# A minibinder on a GAF domain protein

The binder covers a mixed surface on a GAF domain-containing protein from Microcella alkaliphila, where loops and short helices border a sheet and charged side chains lie among aromatic and aliphatic ones.

Target: MTSLTLAEAHQRATVNPGVILFTGSVIADGASSMARIYSSDEAVYPVGGRKLIDGQVSPMWFERVVQGGLPFFGPDRASVREFFFDSTVIESLGCGAIINVPVRDEGITIGSLNFLDREGAYTDESVAAAVAIAAQLVPAFRDAKLNL

Starting 68-residue binder: MTSEELDEMFDAAEKQFLKGKDKFAEGDPRRFLEFFKEYREAGDKKKRKEEVIEEYIEFLIKKDLLFV

Here is the predicted structure of the unmutated complex.
Amino acid sequence: MTSLTLAEAHQRATVNPGVILFTGSVIADGASSMARIYSSDEAVYPVGGRKLIDGQVSPMWFERVVQGGLPFFGPDRASVREFFFDSTVIESLGCGAIINVPVRDEGITIGSLNFLDREGAYTDESVAAAVAIAAQLVPAFRDAKLNL
Amino acid sequence: MTSEELDEMFDAAEKQFLKGKDKFAEGDPRRFLEFFKEYREAGDKKKRKEEVIEEYIEFLIKKDLLFV
């Protein structure tokens, strides 16, 4: 069983479920922020970008993905606009649908793997594919978190 | 992008900005309240509306106000 890199995961994600934008973030700074560790579009979404959990992350999103360990699925522009304060940037890239998958290490969410594509591109099968990819990234996320 | 799509996108952006404005650096919220005002005053000027939203996008990128 070969460990999967974030770059390899991106390549798989391009095939299924499809992505215009693919990012990964880890919980950092004593659980006060999330830090981006991978981006398929560094000009817009650079690695090392930080967002404060208090005030910048939707409480409902945090409760579902981080605390609950459940994928978030926003199938359309309305859902993206409701939950993501950067929805204008997301839409400027041609995206209007999102899947966020918690990456969990022994029952603890250590980060999120994020898949974005055009409005209407994703289905429940897309969520299942995203989950399968994320499940292979625990070592990569653990390593990235230690090397912050 | 149609004028209707720009209106929807900008209304959503303003709503998101106002929800978080107390968490931004001093001064930045005032600048973008002026941008939203400019948008609403643009009327039928699609080119000006596009310019305002591009400035907002650049602001978000420059300030690292990026979720995903």

All structures and effects here are model predictions, untested at the bench. Mutations are always in the binder, and each mutant is compared with the parent, the best design so far.

## M9→F + A12→L

Problem: What does M9→F + A12→L do in the first helix?

Solution: Predicted affinity falls sharply, and the mutant is dropped. In the parent, M9 rests against target T88 and E91, and A12 against target R81. The mutant cannot be placed reliably. Added bulk may crowd this face, though neither mutation can be blamed alone.

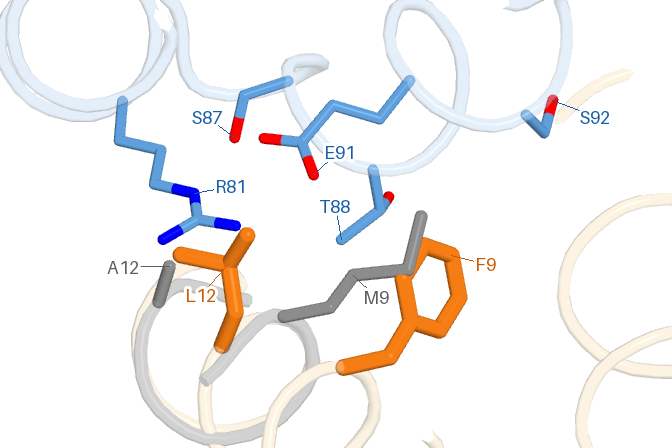
M9→F + A12→L near target R81, T88 and E91, with old side chains gray, new ones orange and target residues blue. The close-ups each come from a single predicted structure, whose polar contacts are dashed; the description keeps to bonds found in a majority of the models.

## M9→E + F67→W

Problem: How does M9→E + F67→W fare?

Solution: It is far inferior by the score, with no dependable binding mode. The parent's F67, in the C-terminal tail, nestles among target K51, V57, W61, F84 and F85. Tryptophan may be too large there, and glutamate at 9 could repel target E91.

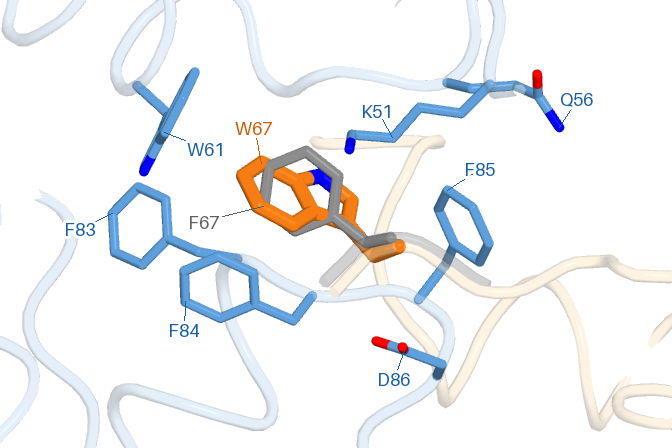
F67→W with target K51, W61, F84 and F85.

## E5→D + K23→Y

Problem: What follows from E5→D + K23→Y, both in the first helix?

Solution: Predicted affinity rises, and this becomes the parent. E5 has no lasting partner, whereas the shorter D5 forms a salt bridge with target R77. K23 lies against target G55, while Y23 only grazes G55 and Q56. Binder D64 loses a hydrogen bond to the target R50 backbone. The new charge pair may help, but its effect is not isolated.

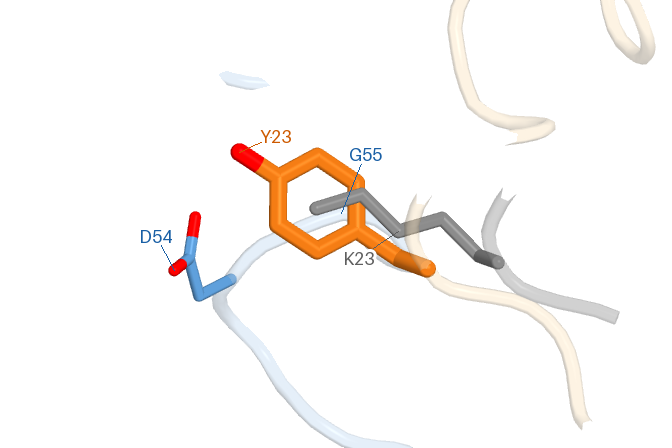
K23→Y beside target D54 and G55.

## A12→Q + Q16→M

Problem: What happens with A12→Q + Q16→M, a helical turn apart?

Solution: Predicted affinity falls steeply, and the mutant's placement is uncertain. The parent's Q16 hydrogen-bonds to the backbone of target R81 and E82 and touches F85. Methionine cannot replace those bonds, and glutamine at 12 may crowd target R81.

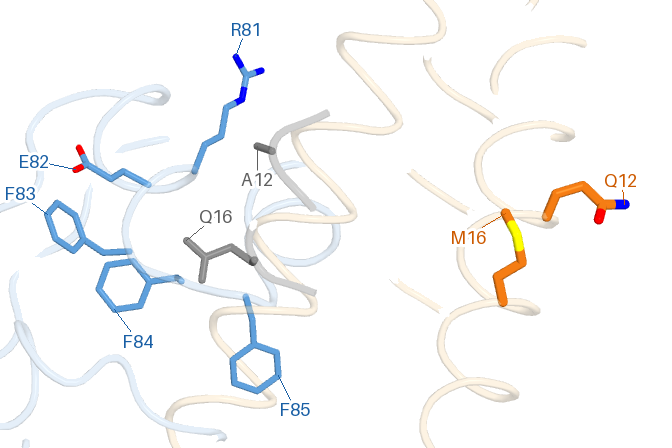
A12→Q + Q16→M laid onto the parent's pose, near target R81, E82 and F85.

## D5→K + L66→D

Problem: How do the charge changes D5→K + L66→D turn out?

Solution: The mutant is far inferior by the score and finds no reliable position. Lysine replaces the acidic partner of target R77 with a like charge. Aspartate puts a charge where the tail's L66 meets target Y45 and V89. Either could be costly.

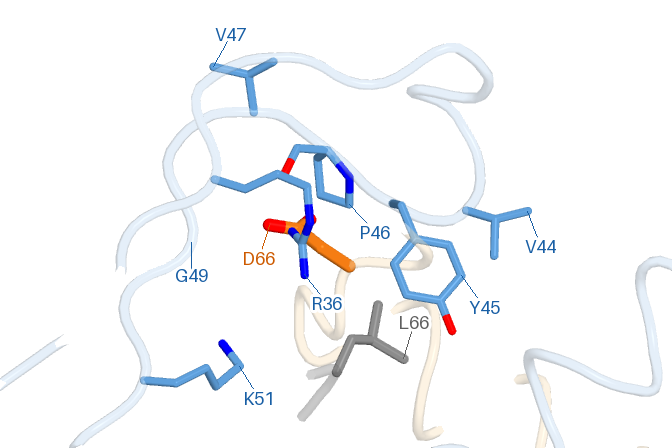
L66→D laid onto the parent's pose, near target R36, V44 and Y45.

## L60→I

Problem: Does L60→I, in the third helix, make a difference?

Solution: Predicted affinity rises, and I60 is carried forward. Both isomers touch target V89, and binder D64 loses a salt bridge to target R36, so the contacts do not explain the gain. The β-branched shape may simply fit better.

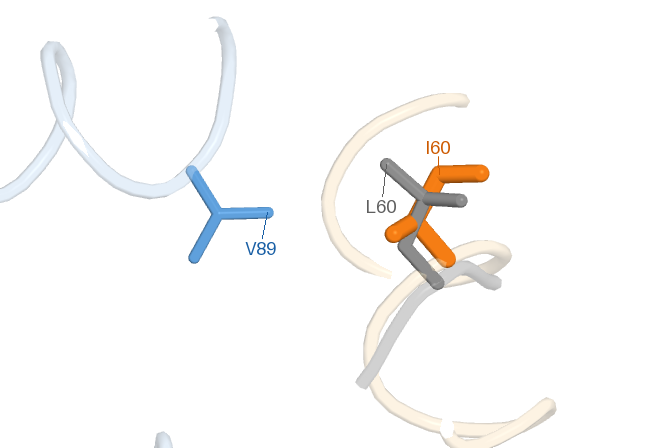
L60→I next to target V89.

## Y23→L + F24→Y

Problem: What comes of Y23→L + F24→Y, where the first helix ends?

Solution: Predicted affinity is about level, so the parent stays. In this parent, Y23 hydrogen-bonds to target D54 and lies along G55 and Q56. L23 instead meets target F85, which F24 touches but Y24 does not steadily reach. One contact may compensate for another.

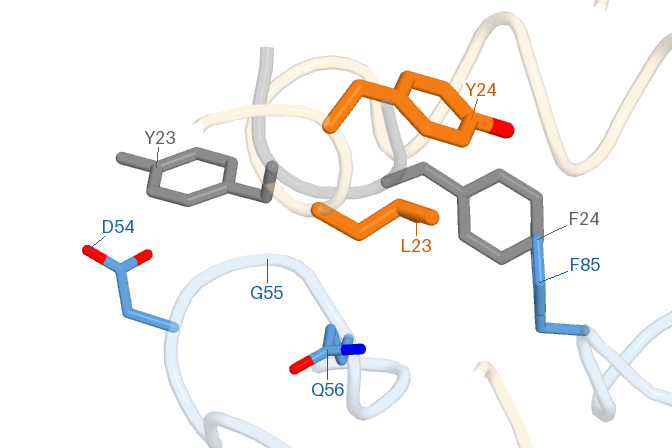
Y23→L + F24→Y with target D54, G55, Q56 and F85.

## D5→E + M9→L

Problem: How does the conservative pair D5→E + M9→L compare?

Solution: It is inferior by the score and is set aside. L9 keeps methionine's contacts with target T88 and E91. D5 only brushes target R81 in this parent, and E5 has no stable partner. Binder Y23 also slips off target D54. These small shifts leave the cause unclear.

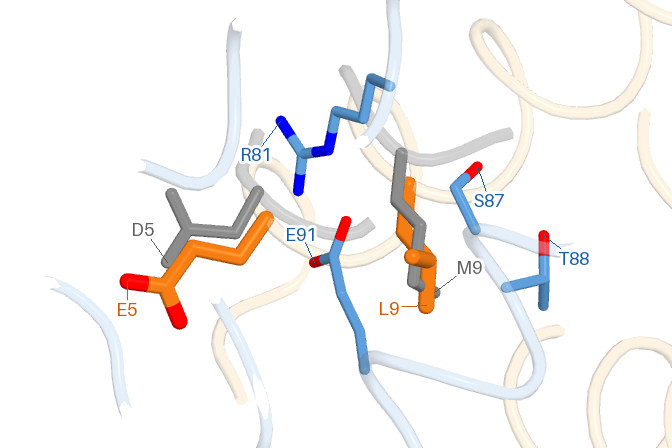
D5→E + M9→L near target R81, T88 and E91.

## F24→Y + P29→A

Problem: What is the effect of F24→Y + P29→A?

Solution: The mutant is superior by the score and becomes the parent. F24 leans on target F85, whereas Y24 only skims Q56 and F85. Position 29, in the second helix, has no persistent target contact with either residue. The contacts offer no explanation, although removing proline might relax the binder's fold.

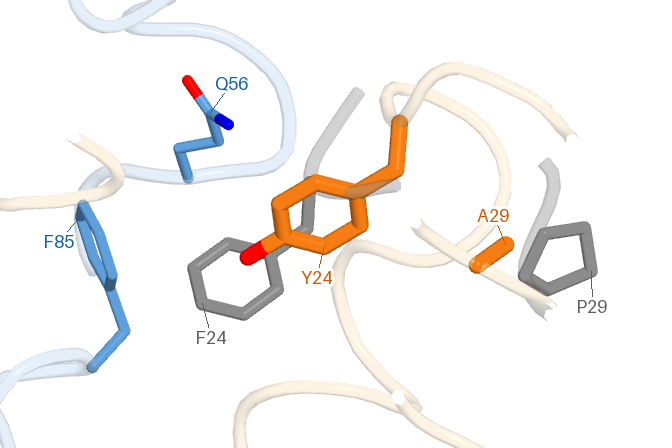
F24→Y + P29→A with target Q56 and F85, the old binder laid onto the new pose.

## M9→L + K45→D

Problem: What does M9→L + K45→D change?

Solution: Predicted affinity holds steady, and the parent is retained. Like methionine, L9 touches target R81, T88 and E91, so a similarly sized nonpolar group seems acceptable. Binder loop position 45 stays clear of the target with either charge. Binder Q16 picks up a contact with target F84.

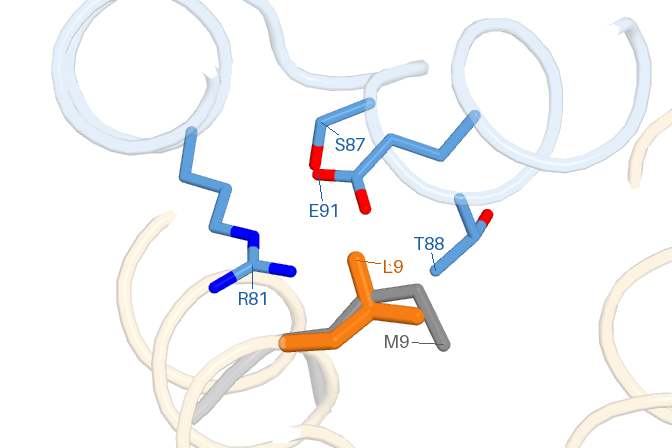
M9→L with target R81, T88 and E91.

## A13→N + F67→T

Problem: Where does A13→N + F67→T lead?

Solution: Predicted affinity falls a long way. In the first helix, N13 adds a hydrogen bond to target S87 and meets T88 more fully than alanine does. T67 hydrogen-bonds to target D86 but loses the ring's packing against K51, V57 and W61. Binder L66 and V68 lose backbone bonds to target R36 and D86, respectively. New polar bonds apparently cannot make up for a loosened tail.

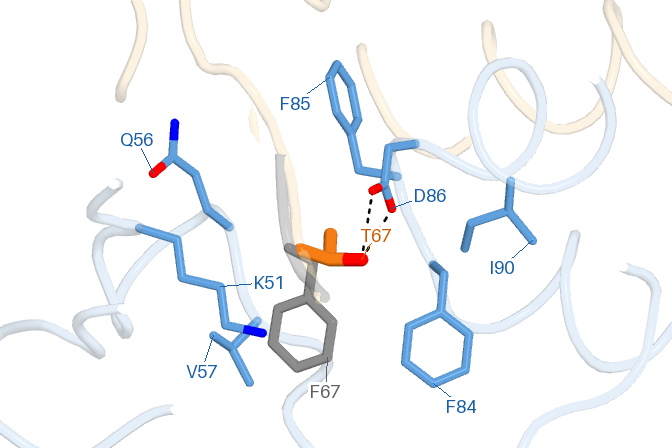
F67→T among target K51, V57, F84, F85 and D86.

## G20→E + I61→V

Problem: How does G20→E + I61→V perform?

Solution: By the score it is inferior. G20, in the first helix, grazes target G55, and E20 adds only faint contacts with Q56 and F85. V61, in the third helix, still meets target V44 and V89, with one carbon fewer. Thinner packing or an unpaired charge could be responsible.

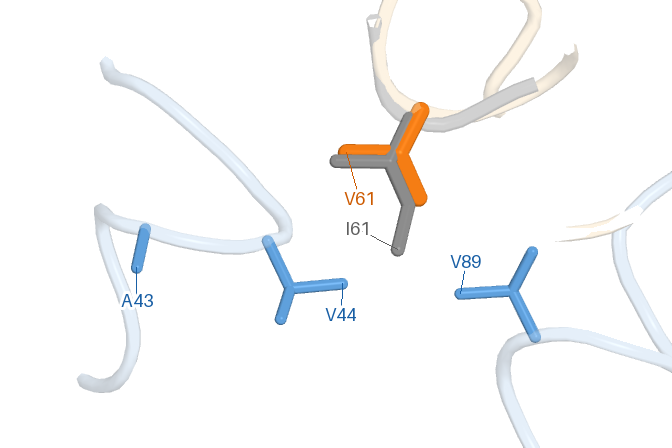
I61→V beside target V44 and V89.

## M9→T + L66→F

Problem: What results from M9→T + L66→F?

Solution: There is a large fall in predicted affinity. The short T9 hardly reaches target R81, T88 and E91. F66 keeps target Y45 but gives up V89 and the backbone bond to R36, while binder F67 loses target F85. Both sites appear to fit less well.

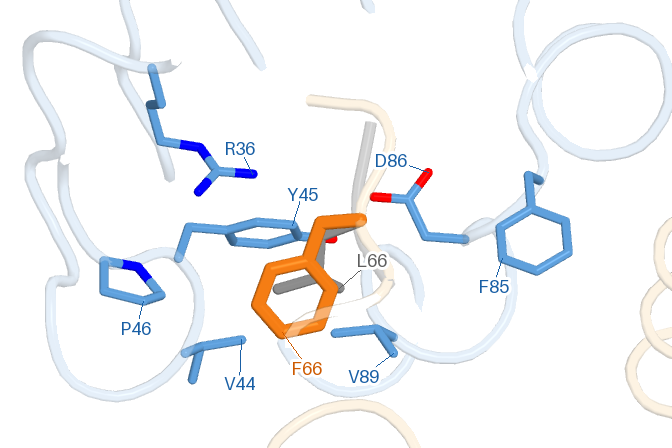
L66→F with target R36, Y45 and V89.

## Y56→H

Problem: What does Y56→H do in the third helix?

Solution: Predicted affinity falls sharply, with no trustworthy placement of the binder. The parent's Y56 rests on target T88. The smaller, more polar histidine may cover it poorly or unsettle the binder's own helices.

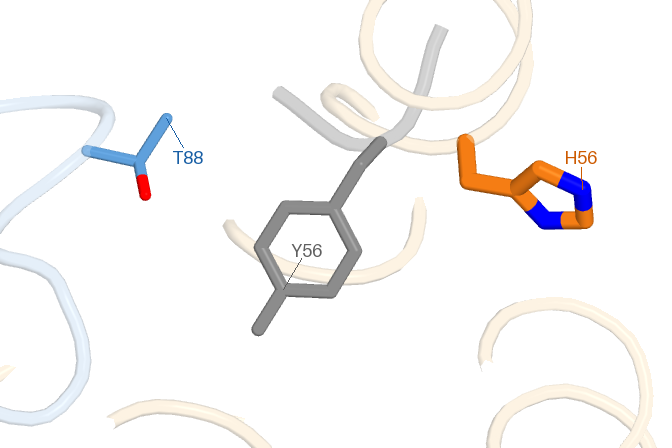
Y56→H next to target T88.

## A13→V + F67→L

Problem: How does A13→V + F67→L measure up?

Solution: This mutant is inferior by the score. V13, like alanine, scarcely meets target T88. L67 keeps the backbone bonds to target K51 and D86 and still touches K51, F84 and F85, but misses V57 and W61. The loss is milder than in the T67 mutant, suggesting that leucine partly substitutes for the ring.

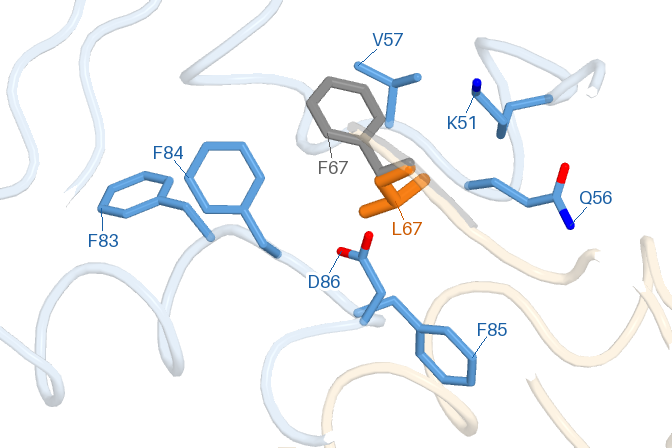
F67→L among target K51, V57, F84 and F85.

## Y23→K + I60→L

Problem: What happens when Y23→K + I60→L restores two starting residues?

Solution: Predicted affinity is essentially unchanged, so the parent stands. K23 keeps tyrosine's contacts with target D54 and G55 and adds a salt bridge to D54. L60 still touches target V89, and binder Y24 settles against target Q56. The bridge may offset the loss of isoleucine.

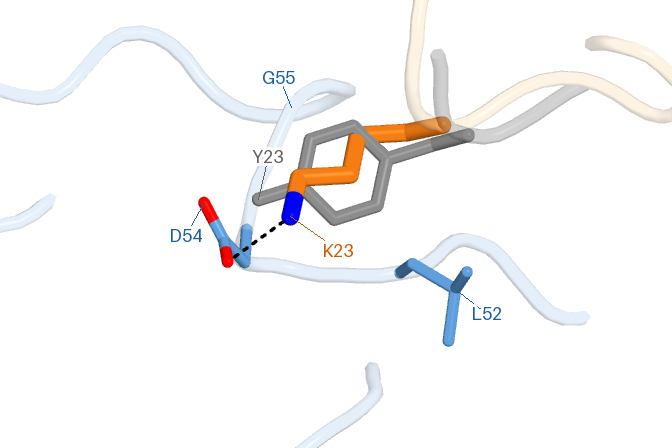
Y23→K beside target D54 and G55.

## What the target wants from a binder

The best design carries E5→D + K23→Y + F24→Y + P29→A + L60→I. It is far superior to the start by the score, and its interface is predicted with confidence.

Final binder: MTSEDLDEMFDAAEKQFLKGKDYYAEGDARRFLEFFKEYREAGDKKKRKEEVIEEYIEFIIKKDLLFV

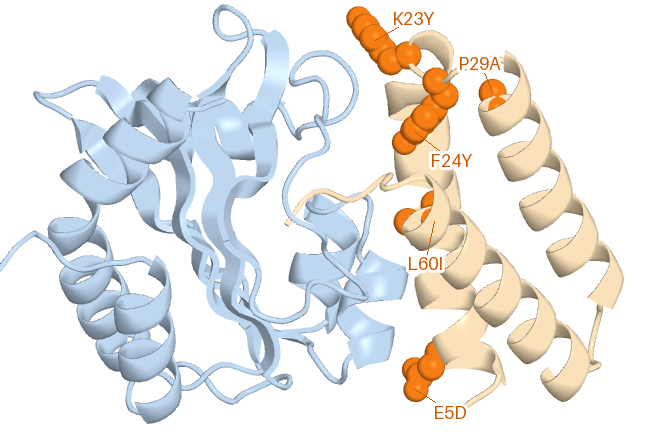
The final complex, target pale blue and binder pale orange, with side chains that differ from the start as orange spheres.

The predictions favor a hydrophobic tail with its backbone free to hydrogen-bond to target T23, R36, K51, D86 and N114. Binder L66 covers target Y45 and V89, F67 reaches V57, W61, F84 and F85, and V68 meets Y45, I90 and L116. In the third helix, they favor Y56 and I57 against target T88, with I60 and I61 over target V89.

Along the first helix, the favored design has acidic D5 and E8 facing target R77 and R81, methionine or leucine at 9, a small residue at 12, and Q16 bonding to the target backbone. Position 23 appears tolerant.

The predictions argue against histidine at 56, replacing L66 or F67, enlarging A12, and putting an aromatic, charged or short side chain at 9. Apart from the histidine, these cautions come from paired mutations, so each is an inference.